# Design review of a minibinder against groES

The target is protein groES from Pentapetalae.

Target sequence: MMKRLIPTFNRILVQRVIQPAKTESGILLPEKASKLNSGKVIAVGPGSRDKDGKLIPVSVKEGDTVLLPEYGGTQVKLGEKEYHLFRDEDVLGTLHED

Starting binder sequence: GGYRVRLEIREAYIPTAKRAMADALHEVRREFGPVMPQIDLDRYRPYRGGRIMIFDWYFRRRAVRDRFRRAFEGNPLVREALVRIEAS

Here is the predicted structure of the unmutated complex.
Amino acid sequence: MMKRLIPTFNRILVQRVIQPAKTESGILLPEKASKLNSGKVIAVGPGSRDKDGKLIPVSVKEGDTVLLPEYGGTQVKLGEKEYHLFRDEDVLGTLHED
Amino acid sequence: GGYRVRLEIREAYIPTAKRAMADALHEVRREFGPVMPQIDLDRYRPYRGGRIMIFDWYFRRRAVRDRFRRAFEGNPLVREALVRIEAS
């Protein structure tokens, strides 16, 4: 279905999205009206291990939408598609939307 | 669900405000360990010749929410960006 890159450790593979914004009345604005740096999680690493060897899994999952920092991430091109690698701790939070 | 901080941010200052949010979250994570907030980006609203964006941040613990609010609010760079901040 898609090229597979499986991130290592606590990294996540994200495809940036331009989130449409809404007015108070719910009218969607054009894509360029919103500069919110968000992304869809395409793949997640297994997590990181603590001093005792216990696996601490990544706190997001495939399909989640996340708010990203203004800077950071490592650009990865898989075929014609462009993705970014982030650590889960660099993510600001998960976005709640439909 | 959770303890909310509502940030009402002037549209022109969203990049500055997002940097302040990241800095505040870094301080929170340094003090409390891993934290993954839930964020609701509901809508722009009219505001005095412009628009504001509403960021609802939700945390599982009140102490974490309060620390985030204090760190964000105390950043001098958000003075012009922040229209209103509210916890509930």
């Amino acid at each position: 279905m898609m090229k597979r890159l499986i991130p290592t450790f606590n990294r996540i593979l994200v495809q940036r999205v331009i989130q449409p914004a809404k007015t108070e009345s719910g009218i969607l604005l054009p894509e360029k009206a919103s500069k919110l740096n968000s992304g869809k999680v395409i793949a997640v690493g297994p997590g990181s291990r603590d001093k005792d060897g216990k696996l601490i899994p990544v706190s997001v999952k495939e399909g989640d939408t996340v708010l990203l920092p203004e800077y950071g991430g490592t650009q990865v091109k898989l075929g014609e598609k462009e993705y970014h690698l982030f650590r889960d701790e660099d993510v600001l939070g998960t976005l709640h939307e439909d | 669900g959770g303890y909310r901080v509502r940030l009402e941010i002037r549209e022109a200052y969203i990049p500055t405000a997002k940097r302040a949010m990241a800095d505040a979250l870094h301080e929170v994570r340094r003090e409390f360990g891993p934290v993954m907030p839930q964020i609701d980006l509901d809508r722009y609203r009219p505001y005095r010749g412009g628009r504001i964006m509403i960021f609802d941040w939700y945390f599982r613990r009140r102490a974490v929410r309060d620390r985030f609010r204090r760190a964000f609010e105390g950043n001098p760079l958000v003075r012009e960006a922040l229209v209103r901040i509210e916890a509930s």

All structures and binding changes described here are computed predictions, not measurements.

## The first helix and the strand along the target's C-terminus

The first candidate, P15N, is predicted to lower affinity. In the binder's first helix, asparagine rests against target E70 just as proline does. Nearby binder K18, however, loses its packing against target L67 and E70 and its hydrogen bond to the L68 backbone, so the rigid proline may help position this part of the helix.

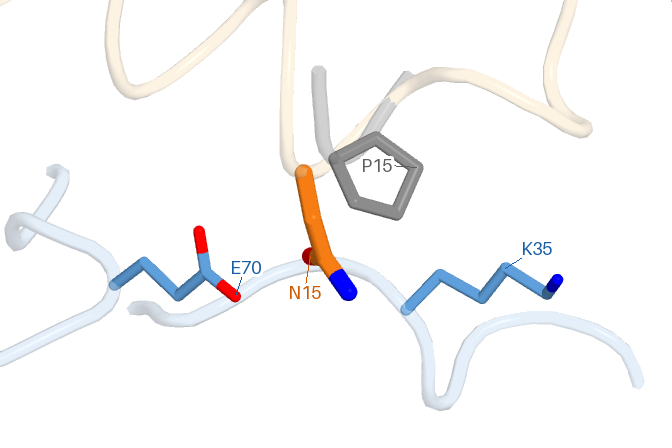
P15N near target K35 and E70, with the old side chain in gray, the new one in orange and target residues in blue. In every panel, a dashed line is a polar contact in that particular model; only those that persist from model to model count as bonds in the text.

The I39V variant's modelled binding parallels the running best, and I39 stays. In the binder's second strand, isoleucine touches target L67, L92, G93 and L95, whereas the shorter valine reaches only L95. The backbone hydrogen bonds to target T94 and H96 survive, suggesting that strand pairing matters more here than side-chain reach.

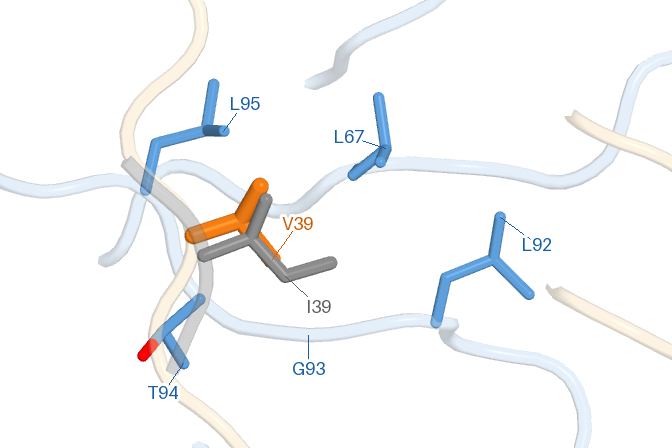
I39V beside target L67, L92, G93, T94 and L95.

M36R is a predicted loss for binding. This binder loop methionine lies against target S59, V60, V91 and G93, and with arginine the complex cannot be placed reliably. A charged group is probably a poor match for that largely nonpolar patch.

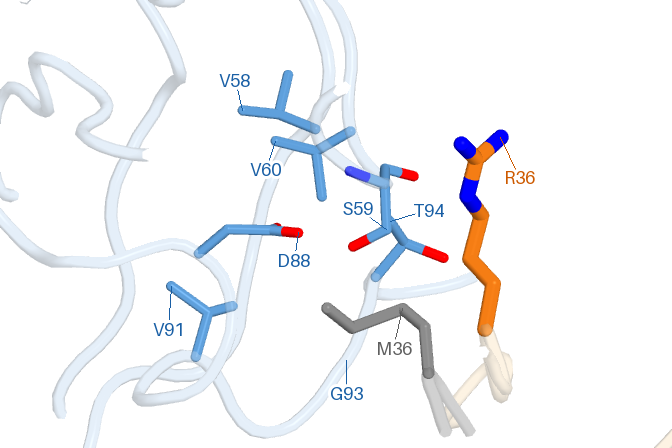
M36R with target S59, V60, V91 and G93.

Variant P37A is computed to weaken affinity. Both residues make the same backbone hydrogen bond with target T94. Elsewhere the binder gains packing against target L67 and L92, while its R29 loses a hydrogen bond to the target's V91 backbone. Proline may hold the loop in shape for strand pairing, though the contacts leave the cause unclear.

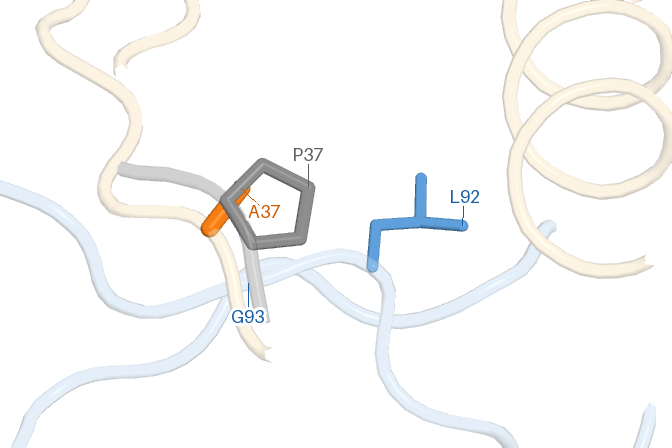
P37A near target L92 and G93.

## The second and third strands and their surroundings

The L41E variant's predicted binding falls far short of the running best. Leucine, in the loop between the binder's second and third strands, sits against target L36 and L95; glutamate yields no dependable bound structure. Burying a carboxylate between leucines is the likely cost.

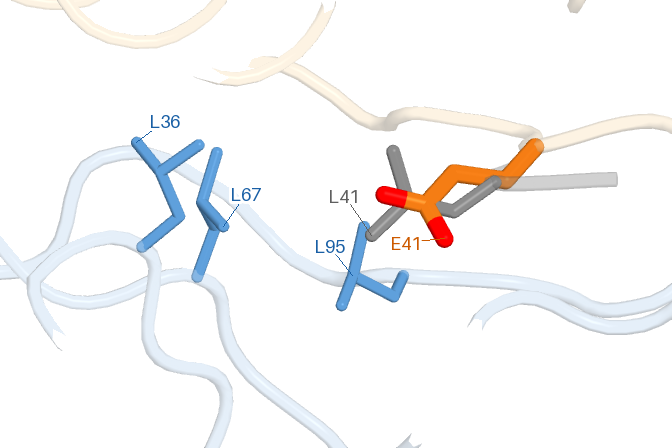
L41E with target L36, L67 and L95.

Y44F is expected to be binding-neutral and is not kept. Either ring in the binder's third strand contacts target A21, and the backbone stays paired with target K22 and E24. The tyrosine hydroxyl appears dispensable.

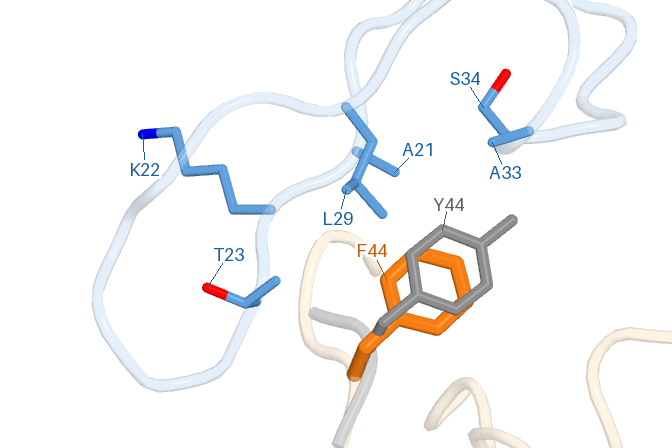
Y44F near target A21, K22, L29 and A33.

The candidate combining Q38R and I39V is modelled as affinity-preserving, so the starting design remains the running best. Binder R38 adds a hydrogen bond to target H96 while retaining glutamine's packing there. Binder V39 gives up contact with target L67, L92 and G93, along with the backbone bond to H96. Since I39V alone is also neutral, Q38R seems to add little in this setting.

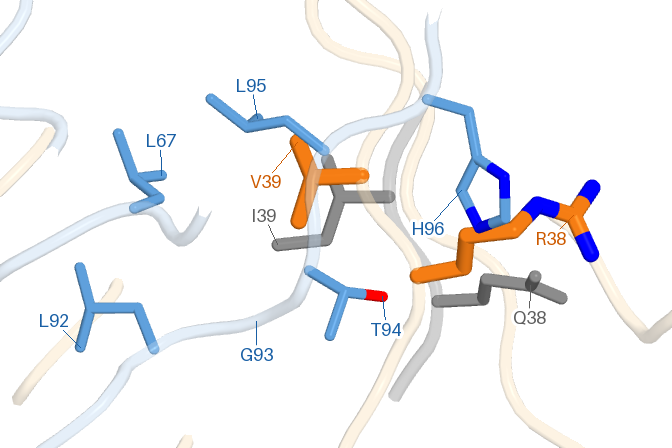
Q38R and I39V beside target L67 and the stretch from L92 to H96.

The L41Y variant's computed binding underperforms the running best. Tyrosine keeps the contacts with target L36 and L95 and adds packing and a hydrogen bond to Q19, but binder K18 loses its bond to the target's L68 backbone. The local gains do not explain the result; perhaps the bulky ring shifts how the binder sits.

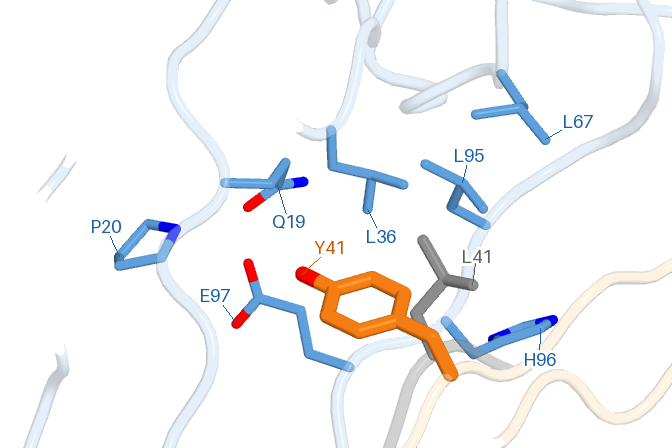
L41Y with target Q19, L36 and L95.

Together, P15I and R29I are a large predicted loss for binding. In the running best's first helix, P15 touches target E70, and R29 hydrogen-bonds to the backbone of target E89 and V91. The double mutant has no trustworthy placement on the target. Isoleucine's side chain cannot supply arginine's hydrogen bonds, but either mutation could be responsible.

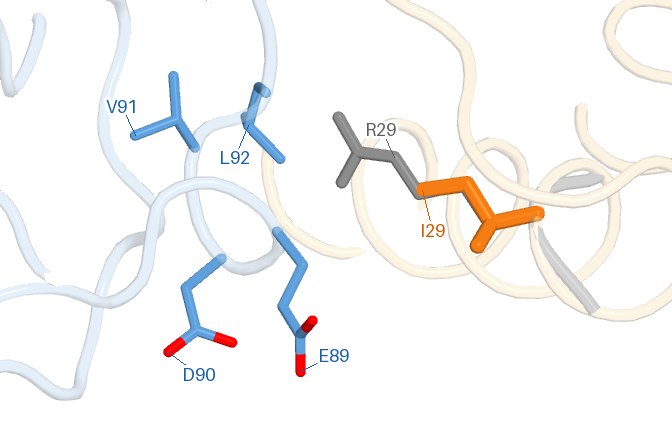
R29I near target E89, V91 and L92, with the variant laid onto the earlier design's pose.

The pair Q38R and D40R is predicted to enhance affinity and becomes the running best. In the second strand, binder R38 adds a hydrogen bond to target H96, and neighbouring P37 gains a backbone hydrogen bond to target T94. Binder D40 only grazes target H96, while R40 also brushes E97 and D98. A more positive strand plausibly suits this acidic tail, although the gain belongs to the pair.

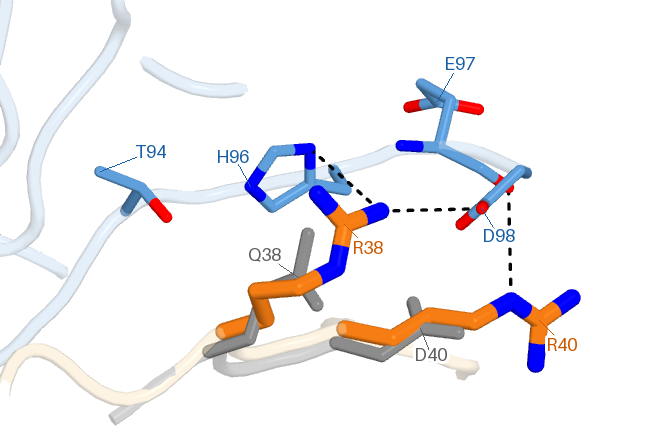
Q38R and D40R alongside target T94, H96, E97 and D98.

The D42E variant's expected binding matches the running best, which stays unchanged. Neither acid at this binder loop position makes lasting contact with the target, consistent with a neutral swap. Binder L41 loses its packing against target L95 at no evident cost.

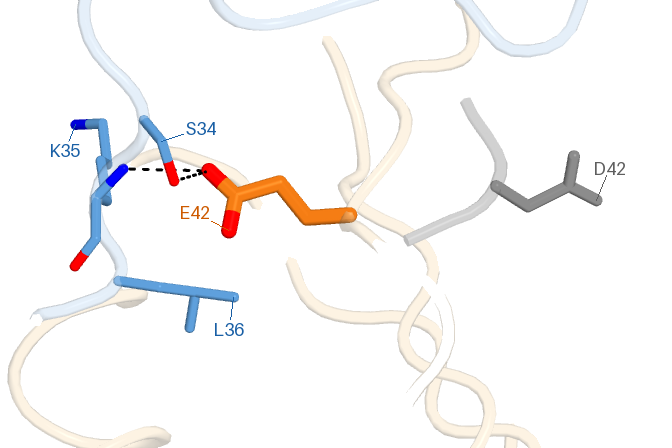
D42E near target S34, K35 and L36, with the old binder laid onto the new pose.

Y44F, now made alongside R38 and R40, is binding-neutral in the prediction. Contact with target A21 and backbone pairing with K22 persist, and binder I39 picks up target L92. The hydroxyl again seems to matter little, and tyrosine stays.

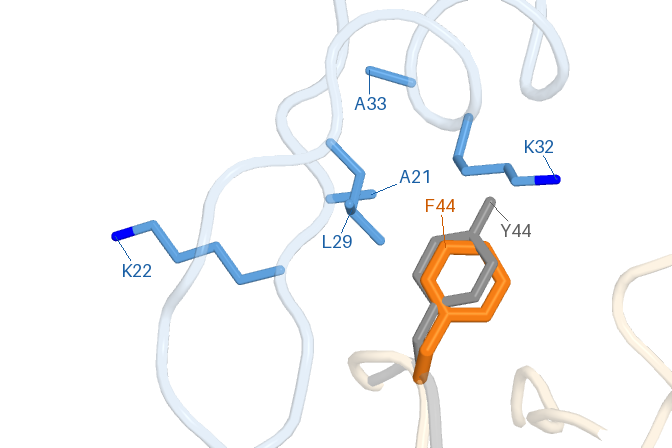
Y44F with target A21, K22, L29 and A33.

Variant R40Y is computed to preserve affinity and is not carried forward. Tyrosine settles against target H96 and E97, where arginine only skims the tail. A positive charge therefore seems unnecessary at binder position 40, and avoiding a negative one may be what counts.

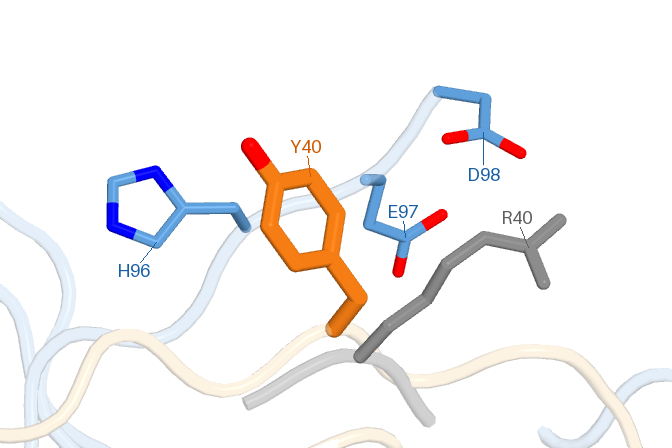
R40Y beside target H96, E97 and D98.

The D42P variant's predicted binding outperforms the running best, and the mutation is kept. Aspartate has no stable partner, but proline meets target L36. Binder L41 trades that same leucine for target Q19 and a backbone bond with H96. Binder R45 gains a salt bridge to target E24, while binder K18 leaves target L67. Proline may both supply a nonpolar surface and stiffen the loop in a shape that suits the flanking strands.

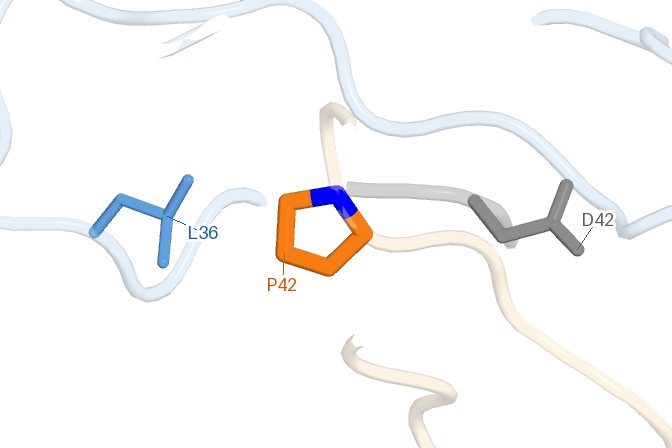
D42P next to target L36.

On this background, I39V is modelled as neutral for binding, so isoleucine remains. Valine retains target L95 and the backbone bonds to T94 and H96 but loses L67 and G93. Binder W57 now reaches target L67, which may compensate.

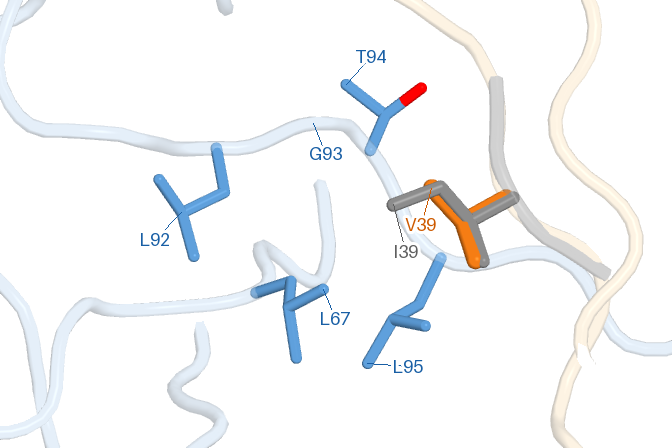
I39V with target L67, G93, T94 and L95.

Variant Y44M is predicted to reduce affinity. Binder Y44 now lies against target A21 and L29 and hydrogen-bonds to the A33 backbone. Methionine keeps only target L29 and the backbone pairing with K22 and E24, and binder R43 and R45 both lose their hold on target E24. Given that phenylalanine is tolerated on earlier backgrounds, the aromatic ring is probably the important feature.

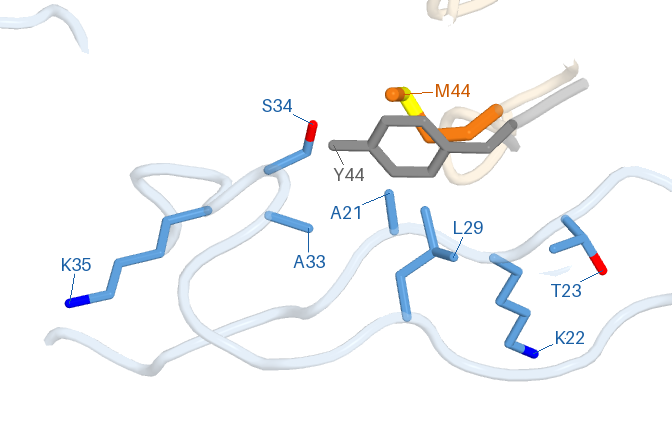
Y44M among target A21, K22, L29 and A33.

## The helix face and the binder's sheet

With R29V and R45K together, computed binding trails the running best. Binder V29 touches target E89 but lacks arginine's hydrogen bonds to the E89 and V91 backbone. Binder K45 scarcely reaches target E24, and the salt bridge is gone. Added packing against target L67, L92 and T94 apparently fails to offset these polar losses, whose separate costs are unknown.

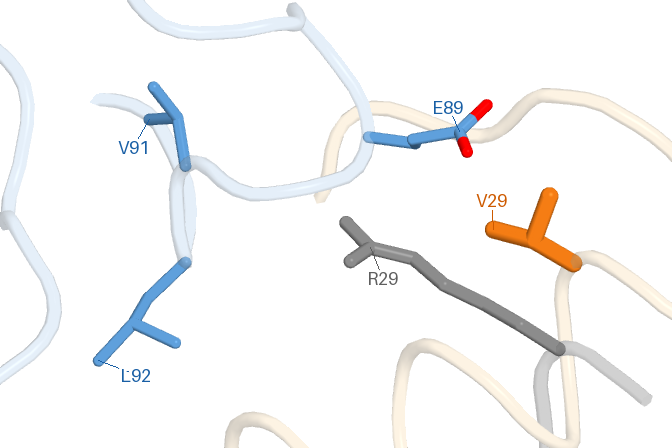
R29V beside target E89, V91 and L92.

K18V is a predicted gain for binding and joins the running best. By this stage the helix lysine makes only a hydrogen bond to the target's K35 backbone; valine instead sits lightly against target L36 and L92. Binder R19 gains a salt bridge with target E70, and binder Y44 adds packing against target A33. Valine contributes little direct contact, so the benefit may come from removing a long, charged side chain beside a nonpolar surface.

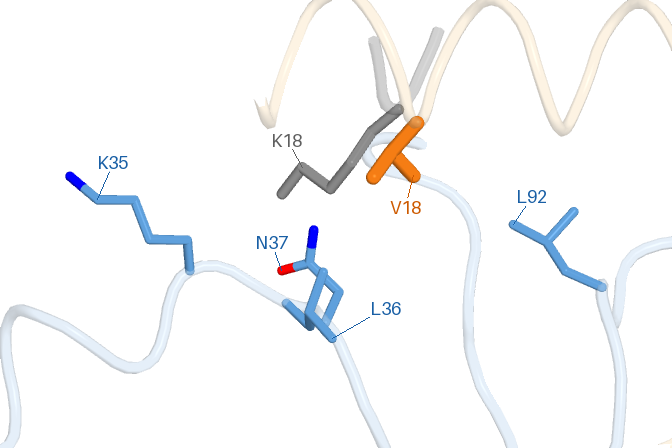
K18V near target K35, L36 and L92.

Variant M53Y is modelled as affinity-lowering and is set aside. Methionine in the binder's fourth strand rests on target L36, whereas tyrosine makes only glancing contact with A21. Binder L41 loses packing against target L95 and H96, binder I14 leaves target K35, and binder R43 comes close to the like-charged target K22. The rigid ring seems to fit less well than a flexible chain, disturbing contacts around it.

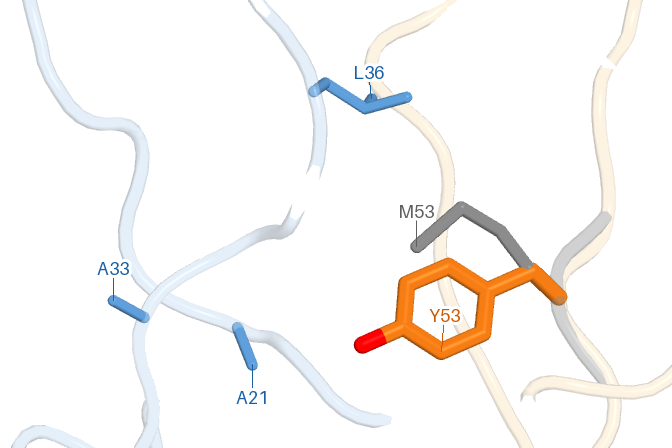
M53Y with target A21, A33 and L36.

## The interface as a whole

The best design overall is the K18V candidate, which also carries Q38R, D40R and D42P. Its predicted binding is far better than that of the starting design, and its interface is modelled with confidence.

Final binder sequence: GGYRVRLEIREAYIPTAVRAMADALHEVRREFGPVMPRIRLPRYRPYRGGRIMIFDWYFRRRAVRDRFRRAFEGNPLVREALVRIEAS

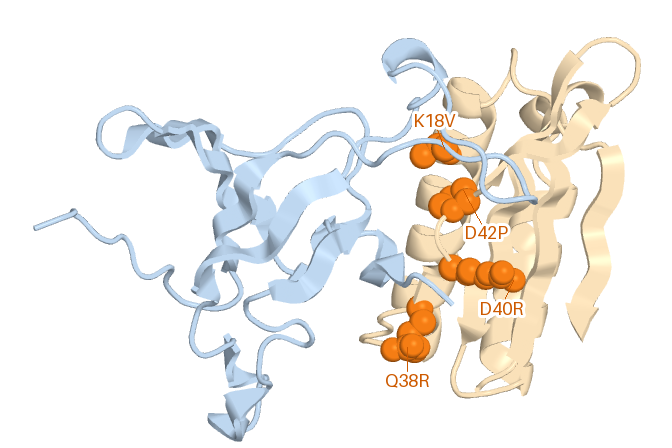
The final complex, with the target in pale blue, the binder in pale orange and side chains that differ from the start as orange spheres.

The predictions favor a binder that pairs its backbone with two stretches of groES: binder positions 37, 39 and 41 with target T94 and H96, and binder position 44 with target K22 and E24. Nonpolar side chains support that pairing. Among the binder residues tried, the preferences are methionine at 36 for the patch around target V60 and V91, isoleucine or valine at 39 and leucine at 41 for target L95, an aromatic ring at 44, and methionine at 53 for target L36. Proline is favored at binder positions 15, 37 and 42, and the small, nonpolar valine over lysine at 18.

Around this core, the predictions favor a second strand without negative charge facing the target's acidic tail, with arginine at binder position 38 and arginine or tyrosine at 40. They also support retaining binder R29 for the target's E89 and V91 backbone and binder R45 for target E24, although neither is changed on its own. They disfavor charged replacements at binder positions 36 and 41, tyrosine at 41 or 53, and loss of the ring at 44.